# Fitting a minibinder to a bacterial transporter's beta sheet

A beta sheet that mixes greasy side chains with charged ones poses an awkward chemical problem. A binder has to cover the hydrophobic parts while leaving each charge and backbone polar group either a partner or access to water. Here that surface belonged to a Cutibacterium protein annotated as the ABC protein of a nitrate ATP-binding cassette transporter, and the sequence may represent just one domain.

Target: MLIQRANVTDIWFEDDEALVIVDDAIFRLSPLAVAIWDVLETPLEFDELGRELEALVGPPPDGTLTEALTSFVGTMTLNGILMKT

Starting 71-residue minibinder: MKTFKELFEFLESMSPEELEEYIEFLLSNPPEKPVKYIGPEPEYSSPKDTYYHFIERIERRVLKAMEERNQ

In silico complex, binder last:
């Protein structure tokens, strides 16, 4: 199962955050969500996404990257920012 | 307005006075679908606070563009 960027209406990057338009909804992406978006320049498997993200931002201090990644990917997919194929 | 480019161009075409009035209108009339935050959840971001923050950033971006155009 691959994870990839959805075909969002628009995205605007400012500083280390972004704003995304999905149809008529607007989302503000935190730096971690932007990092996830960035590493998904190409579609990736969940494991690959985790490795690329950790290489980019480093491991989380107290949790596993898997738990945080599952939560962010789940939320971003639910809201149409990412998609699974 | 479907894209940020369209939004910025629309707002940048206004006078400073028109822009101020339109921003006040937007703040007084938040959309039914509020701006949502995707991030670690500190307790600071209500949907309305996230919308106000979004509008503030848009205004700053537009005012900066208008100043650069007038130089």
């Amino acid at each position: 199962m691959l994870i990839q960027r959805a075909n969002v209406t628009d995205i605007w990057f400012e500083d280390d955050e972004a704003l995304v338009i999905v149809d008529d909804a607007i989302f503000r992406l935190s730096p971690l969500a932007v990092a996830i978006w960035d590493v998904l320049e190409t579609p990736l498997e969940f494991d690959e996404l985790g490795r690329e993200l950790e290489a980019l931002v480093g491991p989380p201090p107290d949790g596993t990257l898997t738990e945080a990644l599952t939560s962010f990917v789940g939320t971003m997919t639910l809201n149409g920012i990412l998609m699974k194929t | 307005m479907k894209t940020f480019k369209e939004l910025f161009e629309f707002l940048e075409s206004m006078s400073p006075e028109e822009l101020e009035e339109y921003i006040e209108f937007l703040l007084s009339n938040p959309p039914e679908k509020p701006v949502k935050y995707i991030g670690p959840e500190p307790e600071y971001s209500s949907p309305k606070d996230t919308y106000y923050h979004f509008i503030e950033r848009i205004e700053r971006r537009v005012l900066k563009a208008m100043e650069e155009r007038n130089q």

All structures here were computed, so every effect on binding is a prediction, with no measurement behind it.

The binder's first helix rested near the target's Trp12, its short strand paired with the target strand around Phe27, and its third helix crossed the sheet. Every replacement was made in the binder, and each variant was compared with the current lead, the best design up to that point.

## Phenylalanine 4 to lysine, lysine 36 to isoleucine, isoleucine 38 to leucine, arginine 57 to lysine

In the first helix, Phe4 covered target Asp10, Ile11, Trp12, Leu19 and Ile21. Lys36 and Ile38 made the strand pairing, and Arg57, in the third helix, formed a salt bridge with target Glu14. Replacing all four was predicted to be harmful. The variant could not be placed reliably on the target, and no single replacement could be blamed.

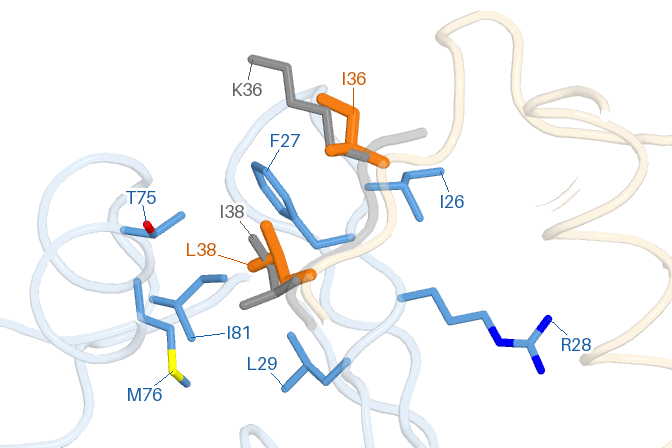
Isoleucine 38 to leucine and lysine 36 to isoleucine near target Phe27 and Met76, with old side chains gray, new ones orange and target residues blue. Throughout, dashed lines are the polar contacts of just the one model drawn; only those that persist from model to model count as bonds in the text.

## Phenylalanine 8 to arginine, lysine 36 to tyrosine

Phe8, in the first helix, leaned on target Trp12, while Lys36 lay against target Phe27. The pair was predicted to be harmful, leaving the binding position uncertain. Trading an aromatic neighbor of Trp12 for a charge may have contributed.

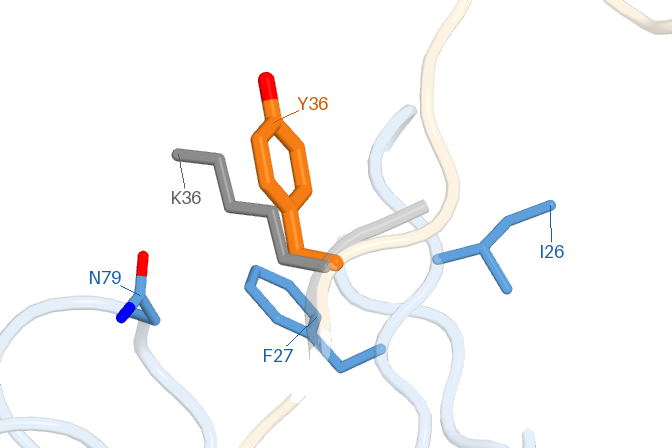
Lysine 36 to tyrosine beside target Ile26, Phe27 and Asn79.

## Phenylalanine 4 to lysine, lysine 5 to asparagine

Phe4 occupied the hydrophobic patch around target Leu19, whereas Lys5 only grazed target Asp10. This variant was predicted to be harmful, and no dependable complex emerged. Lysine probably made a poor substitute for the ring, since burying a charge is costly.

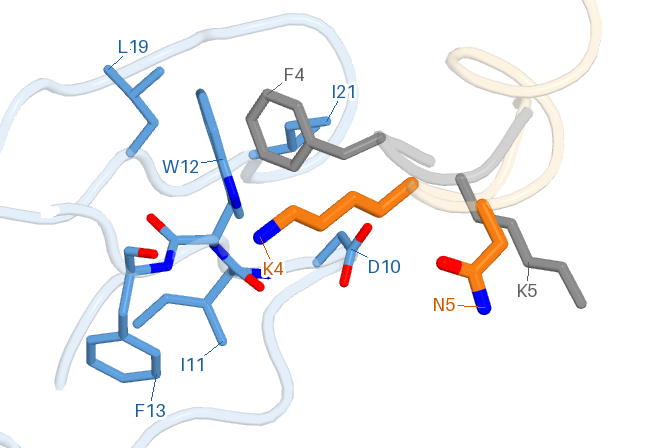
Phenylalanine 4 to lysine and lysine 5 to asparagine, overlaid on the lead's pose near target Asp10, Trp12 and Leu19.

## Lysine 33 to histidine, histidine 53 to glutamine

The loop residue Lys33 formed a salt bridge with target Asp24, and His53, in the third helix, touched target Arg28. These replacements were predicted to be harmless but no real gain, so the lead stood. His33 made no lasting contact, Gln53 hydrogen-bonded to Arg28, and binder Pro40 reached target Phe72. The salt bridge was apparently either dispensable or compensated for.

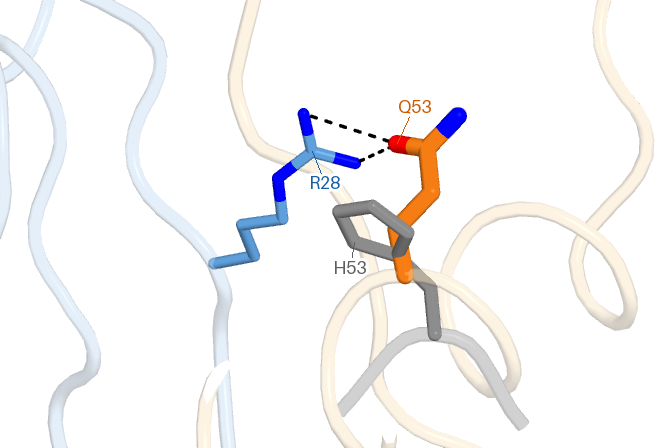
Histidine 53 to glutamine next to target Arg28.

## Threonine 3 to lysine, phenylalanine 4 to methionine

Thr3 touched target Asp10, just ahead of Phe4 on its hydrophobic patch. Changing both was predicted to be harmful and left no trustworthy contacts. Methionine is greasy, but its flexible chain may not reproduce the fit of a flat ring.

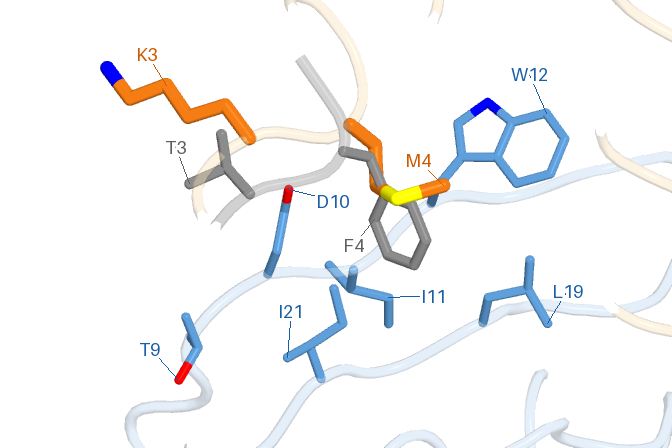
Phenylalanine 4 to methionine and threonine 3 to lysine near target Asp10, Trp12 and Ile21.

## Threonine 3 to lysine, phenylalanine 4 to valine, isoleucine 38 to methionine, isoleucine 58 to tryptophan

Thr3 met target Asp10, Phe4 and Ile58 both touched target Trp12, and Ile38 nestled among target Phe27, Leu29, Ala33 and Met76. The combination was predicted to be very harmful. No convincing arrangement was found, perhaps because both hydrophobic regions were reshaped at once.

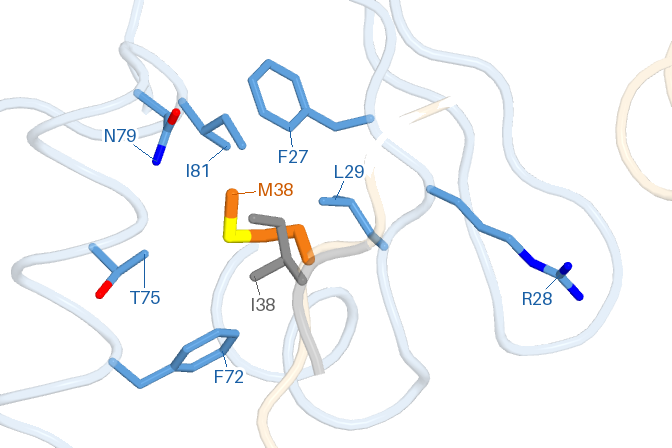
Isoleucine 38 to methionine among target Phe27, Leu29 and Phe72.

## Lysine 36 to tyrosine, isoleucine 38 to tryptophan

Both strand residues touched target Phe27 and hydrogen-bonded to the target's backbone. Aromatic replacements were predicted to be harmful. The binder's placement became unclear, possibly because the larger rings crowded the paired strands.

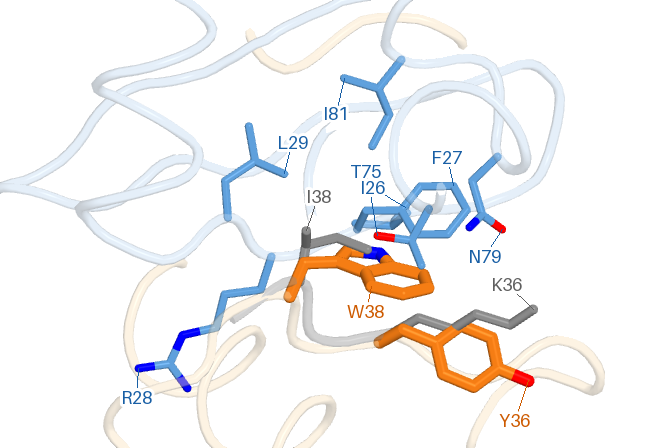
Isoleucine 38 to tryptophan and lysine 36 to tyrosine near target Phe27, Leu29 and Ile81.

## Glycine 39 to serine, isoleucine 58 to phenylalanine

Gly39, just past the strand, brushed target Ser30 and Phe72, while Ile58 rested on target Trp12. The variant was predicted to be harmless, roughly matching the current lead without displacing it. Phe58 kept Trp12 and added target Leu19, and binder Tyr37 hydrogen-bonded to target Glu17. Binder Ile38 traded target Ala33 and Met76 for Ile81, so gains and losses may have canceled.

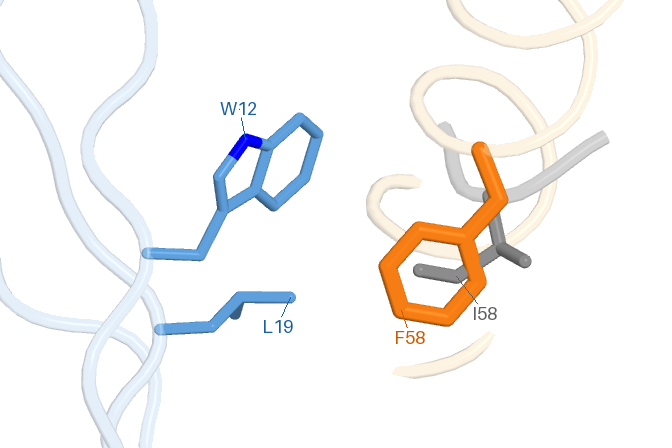
Isoleucine 58 to phenylalanine beside target Trp12 and Leu19.

## Phenylalanine 4 to serine, lysine 36 to methionine

Phe4 lay across target Trp12, Leu19 and Ile21, and Lys36 flanked target Phe27. These replacements were predicted to be harmful, with no well-defined complex. Small, polar serine would probably leave much of the patch uncovered.

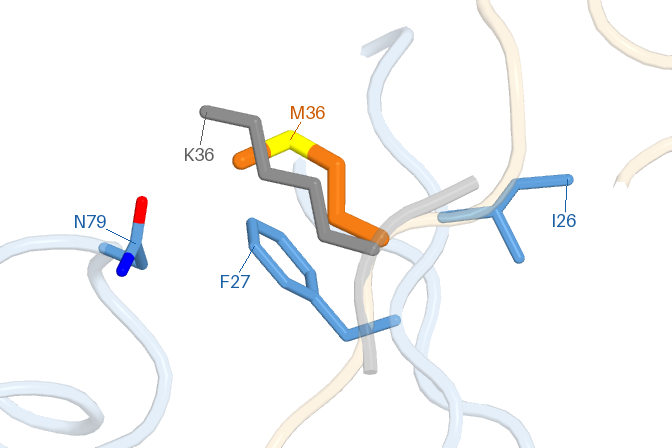
Lysine 36 to methionine near target Ile26, Phe27 and Asn79.

## Histidine 53 to tyrosine, isoleucine 58 to valine

Along the third helix, His53 contacted target Arg28 and Ile58 contacted target Trp12. Together the replacements were predicted to be very helpful, and the variant became the current lead.

Tyr53 stayed against Arg28 and hydrogen-bonded to target Glu17, while the smaller Val58 still reached Trp12. Binder Arg57 lost its salt bridge to target Glu14 but settled against Trp12, binder Arg60 paired with target Asp15, and binder Pro40 met target Phe72. The helix may have seated better as a whole, though neither replacement was tested alone.

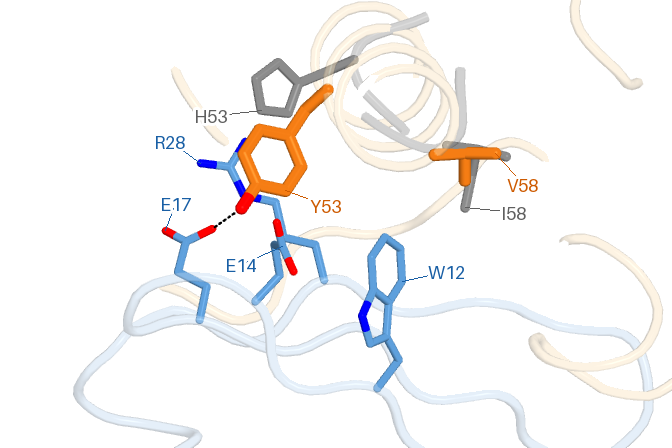
Histidine 53 to tyrosine and isoleucine 58 to valine with target Trp12, Glu17 and Arg28.

## Valine 35 to leucine, tyrosine 37 to glutamine

Val35, just before the strand, touched target Ile26 and Phe27, and Tyr37 lay along target Arg28 and Ser30. This pair was predicted to be strongly harmful. Leu35 lost Phe27 and Gln37 lost Ser30, suggesting that close side-chain fit supported the strand pairing.

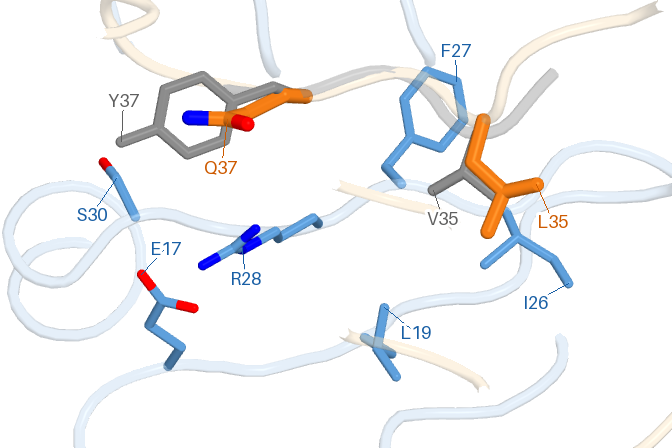
Valine 35 to leucine and tyrosine 37 to glutamine near target Ile26, Phe27, Arg28 and Ser30.

## Threonine 50 to serine, arginine 57 to lysine

In the current lead's third helix, Thr50 touched target Arg28, while Arg57 lay against target Trp12 and Glu14 and paired with Asp15. These conservative replacements were predicted to be helpful, and both were carried forward. Ser50 and Lys57 kept the same partners, so the contacts did not explain the gain.

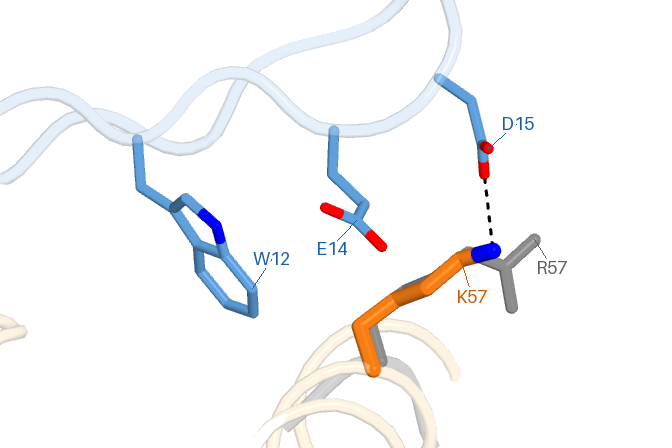
Arginine 57 to lysine beside target Trp12, Glu14 and Asp15.

## Phenylalanine 25 to tyrosine, lysine 33 to glutamate, serine 45 to valine, lysine 48 to glutamate

Only Lys33 had a steady partner, target Asp24. Phe25 in the second helix, Ser45 in a loop and Lys48 in the third helix had none. The set was predicted to be helpful and joined the current lead.

Val45 skimmed target Arg28, binder Val35 also reached it, and binder Phe54 gained target Trp12. The salt bridges from binder positions 33 and 60 disappeared. Better packing may have outweighed them, but the cause remained unclear.

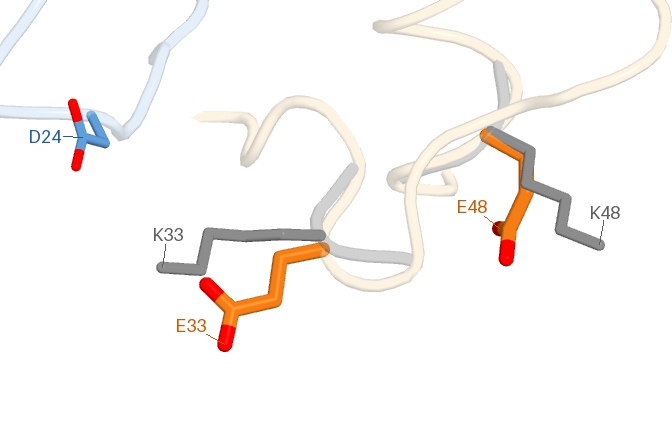
Lysine 33 to glutamate and lysine 48 to glutamate, shown with target Asp24.

## Tyrosine 53 to glutamate, phenylalanine 54 to leucine

Tyr53 now touched target Arg28 without its earlier hydrogen bond, and Phe54 covered target Trp12, Leu19 and Ile26. Removing both rings was predicted to be harmless, about level with the lead, which was retained. Glu53 kept Arg28 but approached the like charges of target Asp15 and Glu17, and Leu54 lost Trp12. New salt bridges, from binder Lys57 to target Glu17 and binder Arg60 to target Glu14, may have compensated.

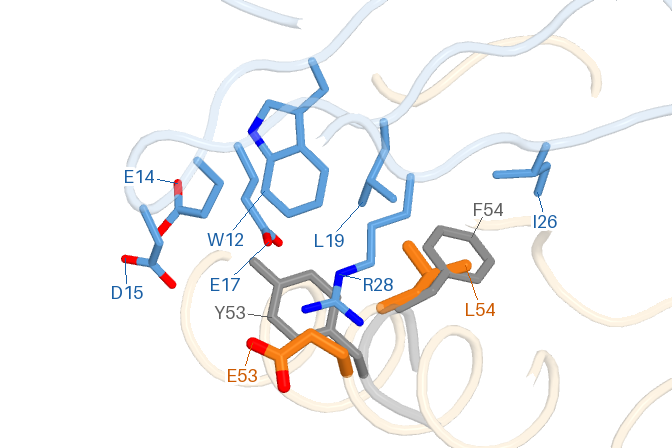
Phenylalanine 54 to leucine and tyrosine 53 to glutamate among target Trp12, Glu17, Leu19 and Arg28.

## Lysine 2 to arginine, isoleucine 38 to lysine

Near the chain's start, Lys2 lightly touched target Thr9 and Ile21, while Ile38 fitted against target Phe27, Leu29 and Met76. The variant was predicted to be severely harmful and had no reliable placement. A charge entering that hydrophobic pocket seemed the likelier cause.

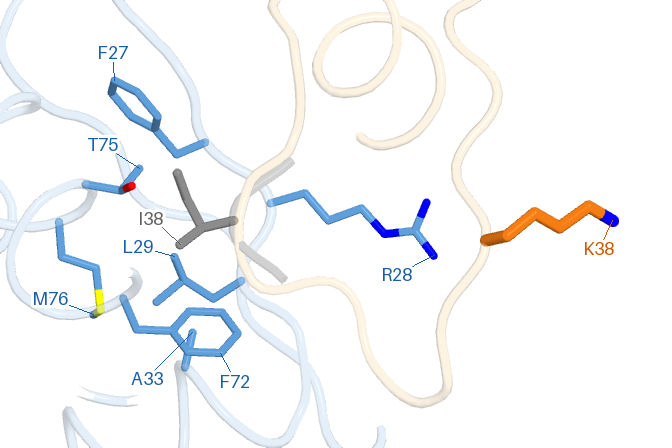
Isoleucine 38 to lysine, overlaid on the lead's pose near target Phe27, Leu29 and Met76.

## Valine 35 to isoleucine, valine 45 to proline, serine 50 to aspartate, lysine 57 to arginine

Val35, Ser50 and, faintly, Val45 touched target Arg28, while Lys57 paired with target Asp15. The combination was predicted to be harmful. Asp50 formed a salt bridge with Arg28, Arg57 kept the lysine's partners, and binder Arg60 bridged to target Glu14 and Asp15. However, Ile35 and Pro45 lost Arg28, and the added charge pairs perhaps could not offset a poorer fit.

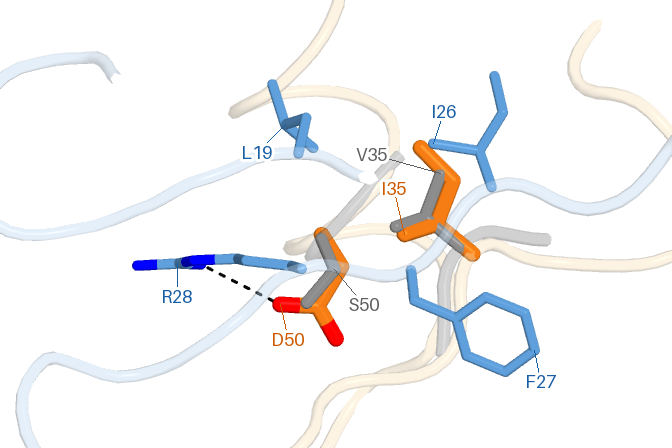
Valine 35 to isoleucine and serine 50 to aspartate near target Ile26, Phe27 and Arg28.

## Threonine 3 to tyrosine, isoleucine 38 to glutamate, tyrosine 53 to serine, phenylalanine 54 to leucine

Thr3 met target Asp10, Ile38 filled the pocket by target Leu29, Tyr53 touched target Arg28, and Phe54 covered target Leu19. Replacing them was predicted to be very harmful, and no credible complex remained. Burying glutamate at position 38 was a plausible cause, though the other replacements could have contributed.

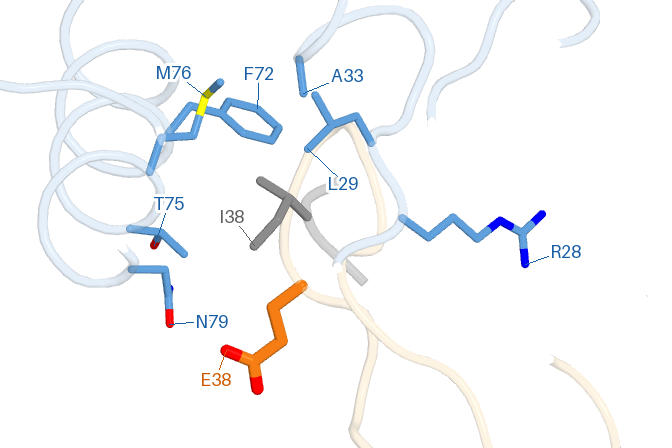
Isoleucine 38 to glutamate, overlaid on the lead's pose near target Leu29, Phe72 and Met76.

## Serine 50 to glutamine, tyrosine 53 to histidine, lysine 57 to arginine, valine 58 to isoleucine

Ser50 and Tyr53 rested on target Arg28, and Lys57 and Val58 on target Trp12. This variant, which restored three starting residues, was predicted to be strongly harmful. Gln50 and His53 exchanged packing for hydrogen bonds to Arg28. Arg57 paired with target Glu14 and Glu17 but neared the positive Arg28, and binder Phe54 lost Trp12. Lost packing and repulsion may have outweighed the new polar contacts.

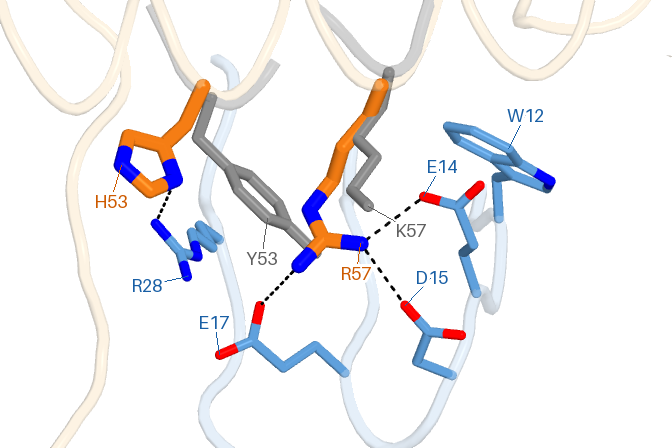
Lysine 57 to arginine and tyrosine 53 to histidine with target Trp12, Glu14, Glu17 and Arg28.

## Lysine 36 to alanine, tyrosine 53 to phenylalanine

Lys36 touched target Phe27 and bonded to the backbone of target Ile26 and Arg28, while Tyr53 leaned on Arg28. Trimming both was predicted to be very harmful. Ala36 and Phe53 preserved those contacts, while binder Pro40 lost target Phe72 and binder Ile38 gained target Phe72 and Ile81. These small shifts did not explain so large a loss.

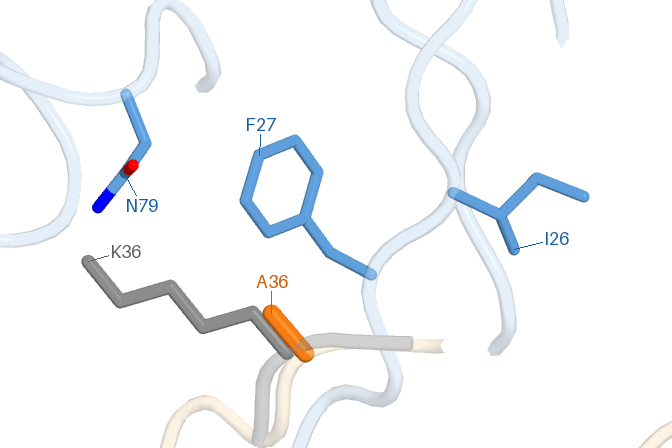
Lysine 36 to alanine beside target Ile26, Phe27 and Asn79.

## The resulting binder

The best design overall was: MKTFKELFEFLESMSPEELEEYIEYLLSNPPEEPVKYIGPEPEYVSPEDSYYYFIEKVERRVLKAMEERNQ

It carried Tyr25, Glu33, Val45, Glu48, Ser50, Tyr53, Lys57 and Val58. Together these replacements were predicted to be very helpful relative to the start, and the interface was modeled with confidence.

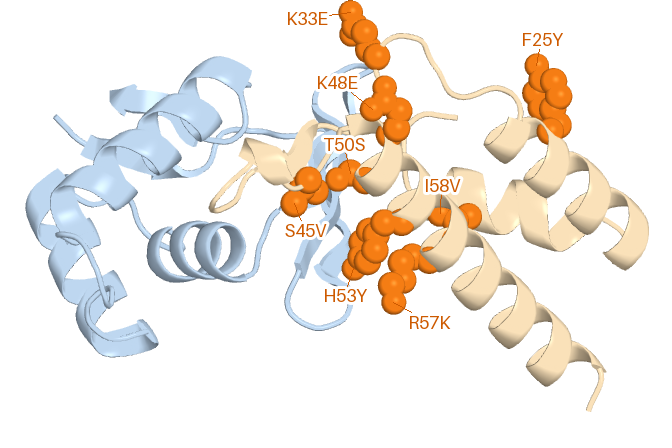
The final complex, with the target pale blue, the binder pale orange and side chains that differ from the start as orange spheres.

## What this target wants from a binder

The predictions favored hydrophobic anchors in two regions: binder Phe4 and Phe8 around target Trp12, and binder Ile38 against target Phe27, Leu29 and Met76. Every variant that altered these positions fared worse, although each also carried other replacements. Charged side chains there looked especially worth avoiding, and even hydrophobic substitutes found no support.

Along the paired strand, the models preferred binder Val35, Lys36 and Tyr37, whose side chains added packing around the backbone hydrogen bonds. On the third helix, they favored small Ser50 and aromatic Tyr53 against target Arg28, a hydrophobic residue at 54 over target Leu19 and Ile26, Lys57 beside target Asp15, and compact Val58 on target Trp12, which binder Arg61 also touched. These preferences emerged in combinations, and glutamate at 53 was tolerated alongside leucine at 54.

Extra salt bridges did not reliably improve predicted binding, and the one to target Asp24 could be given up. The predictions favored keeping the anchors and strand intact, then tuning the third helix without sacrificing packing for new polar contacts.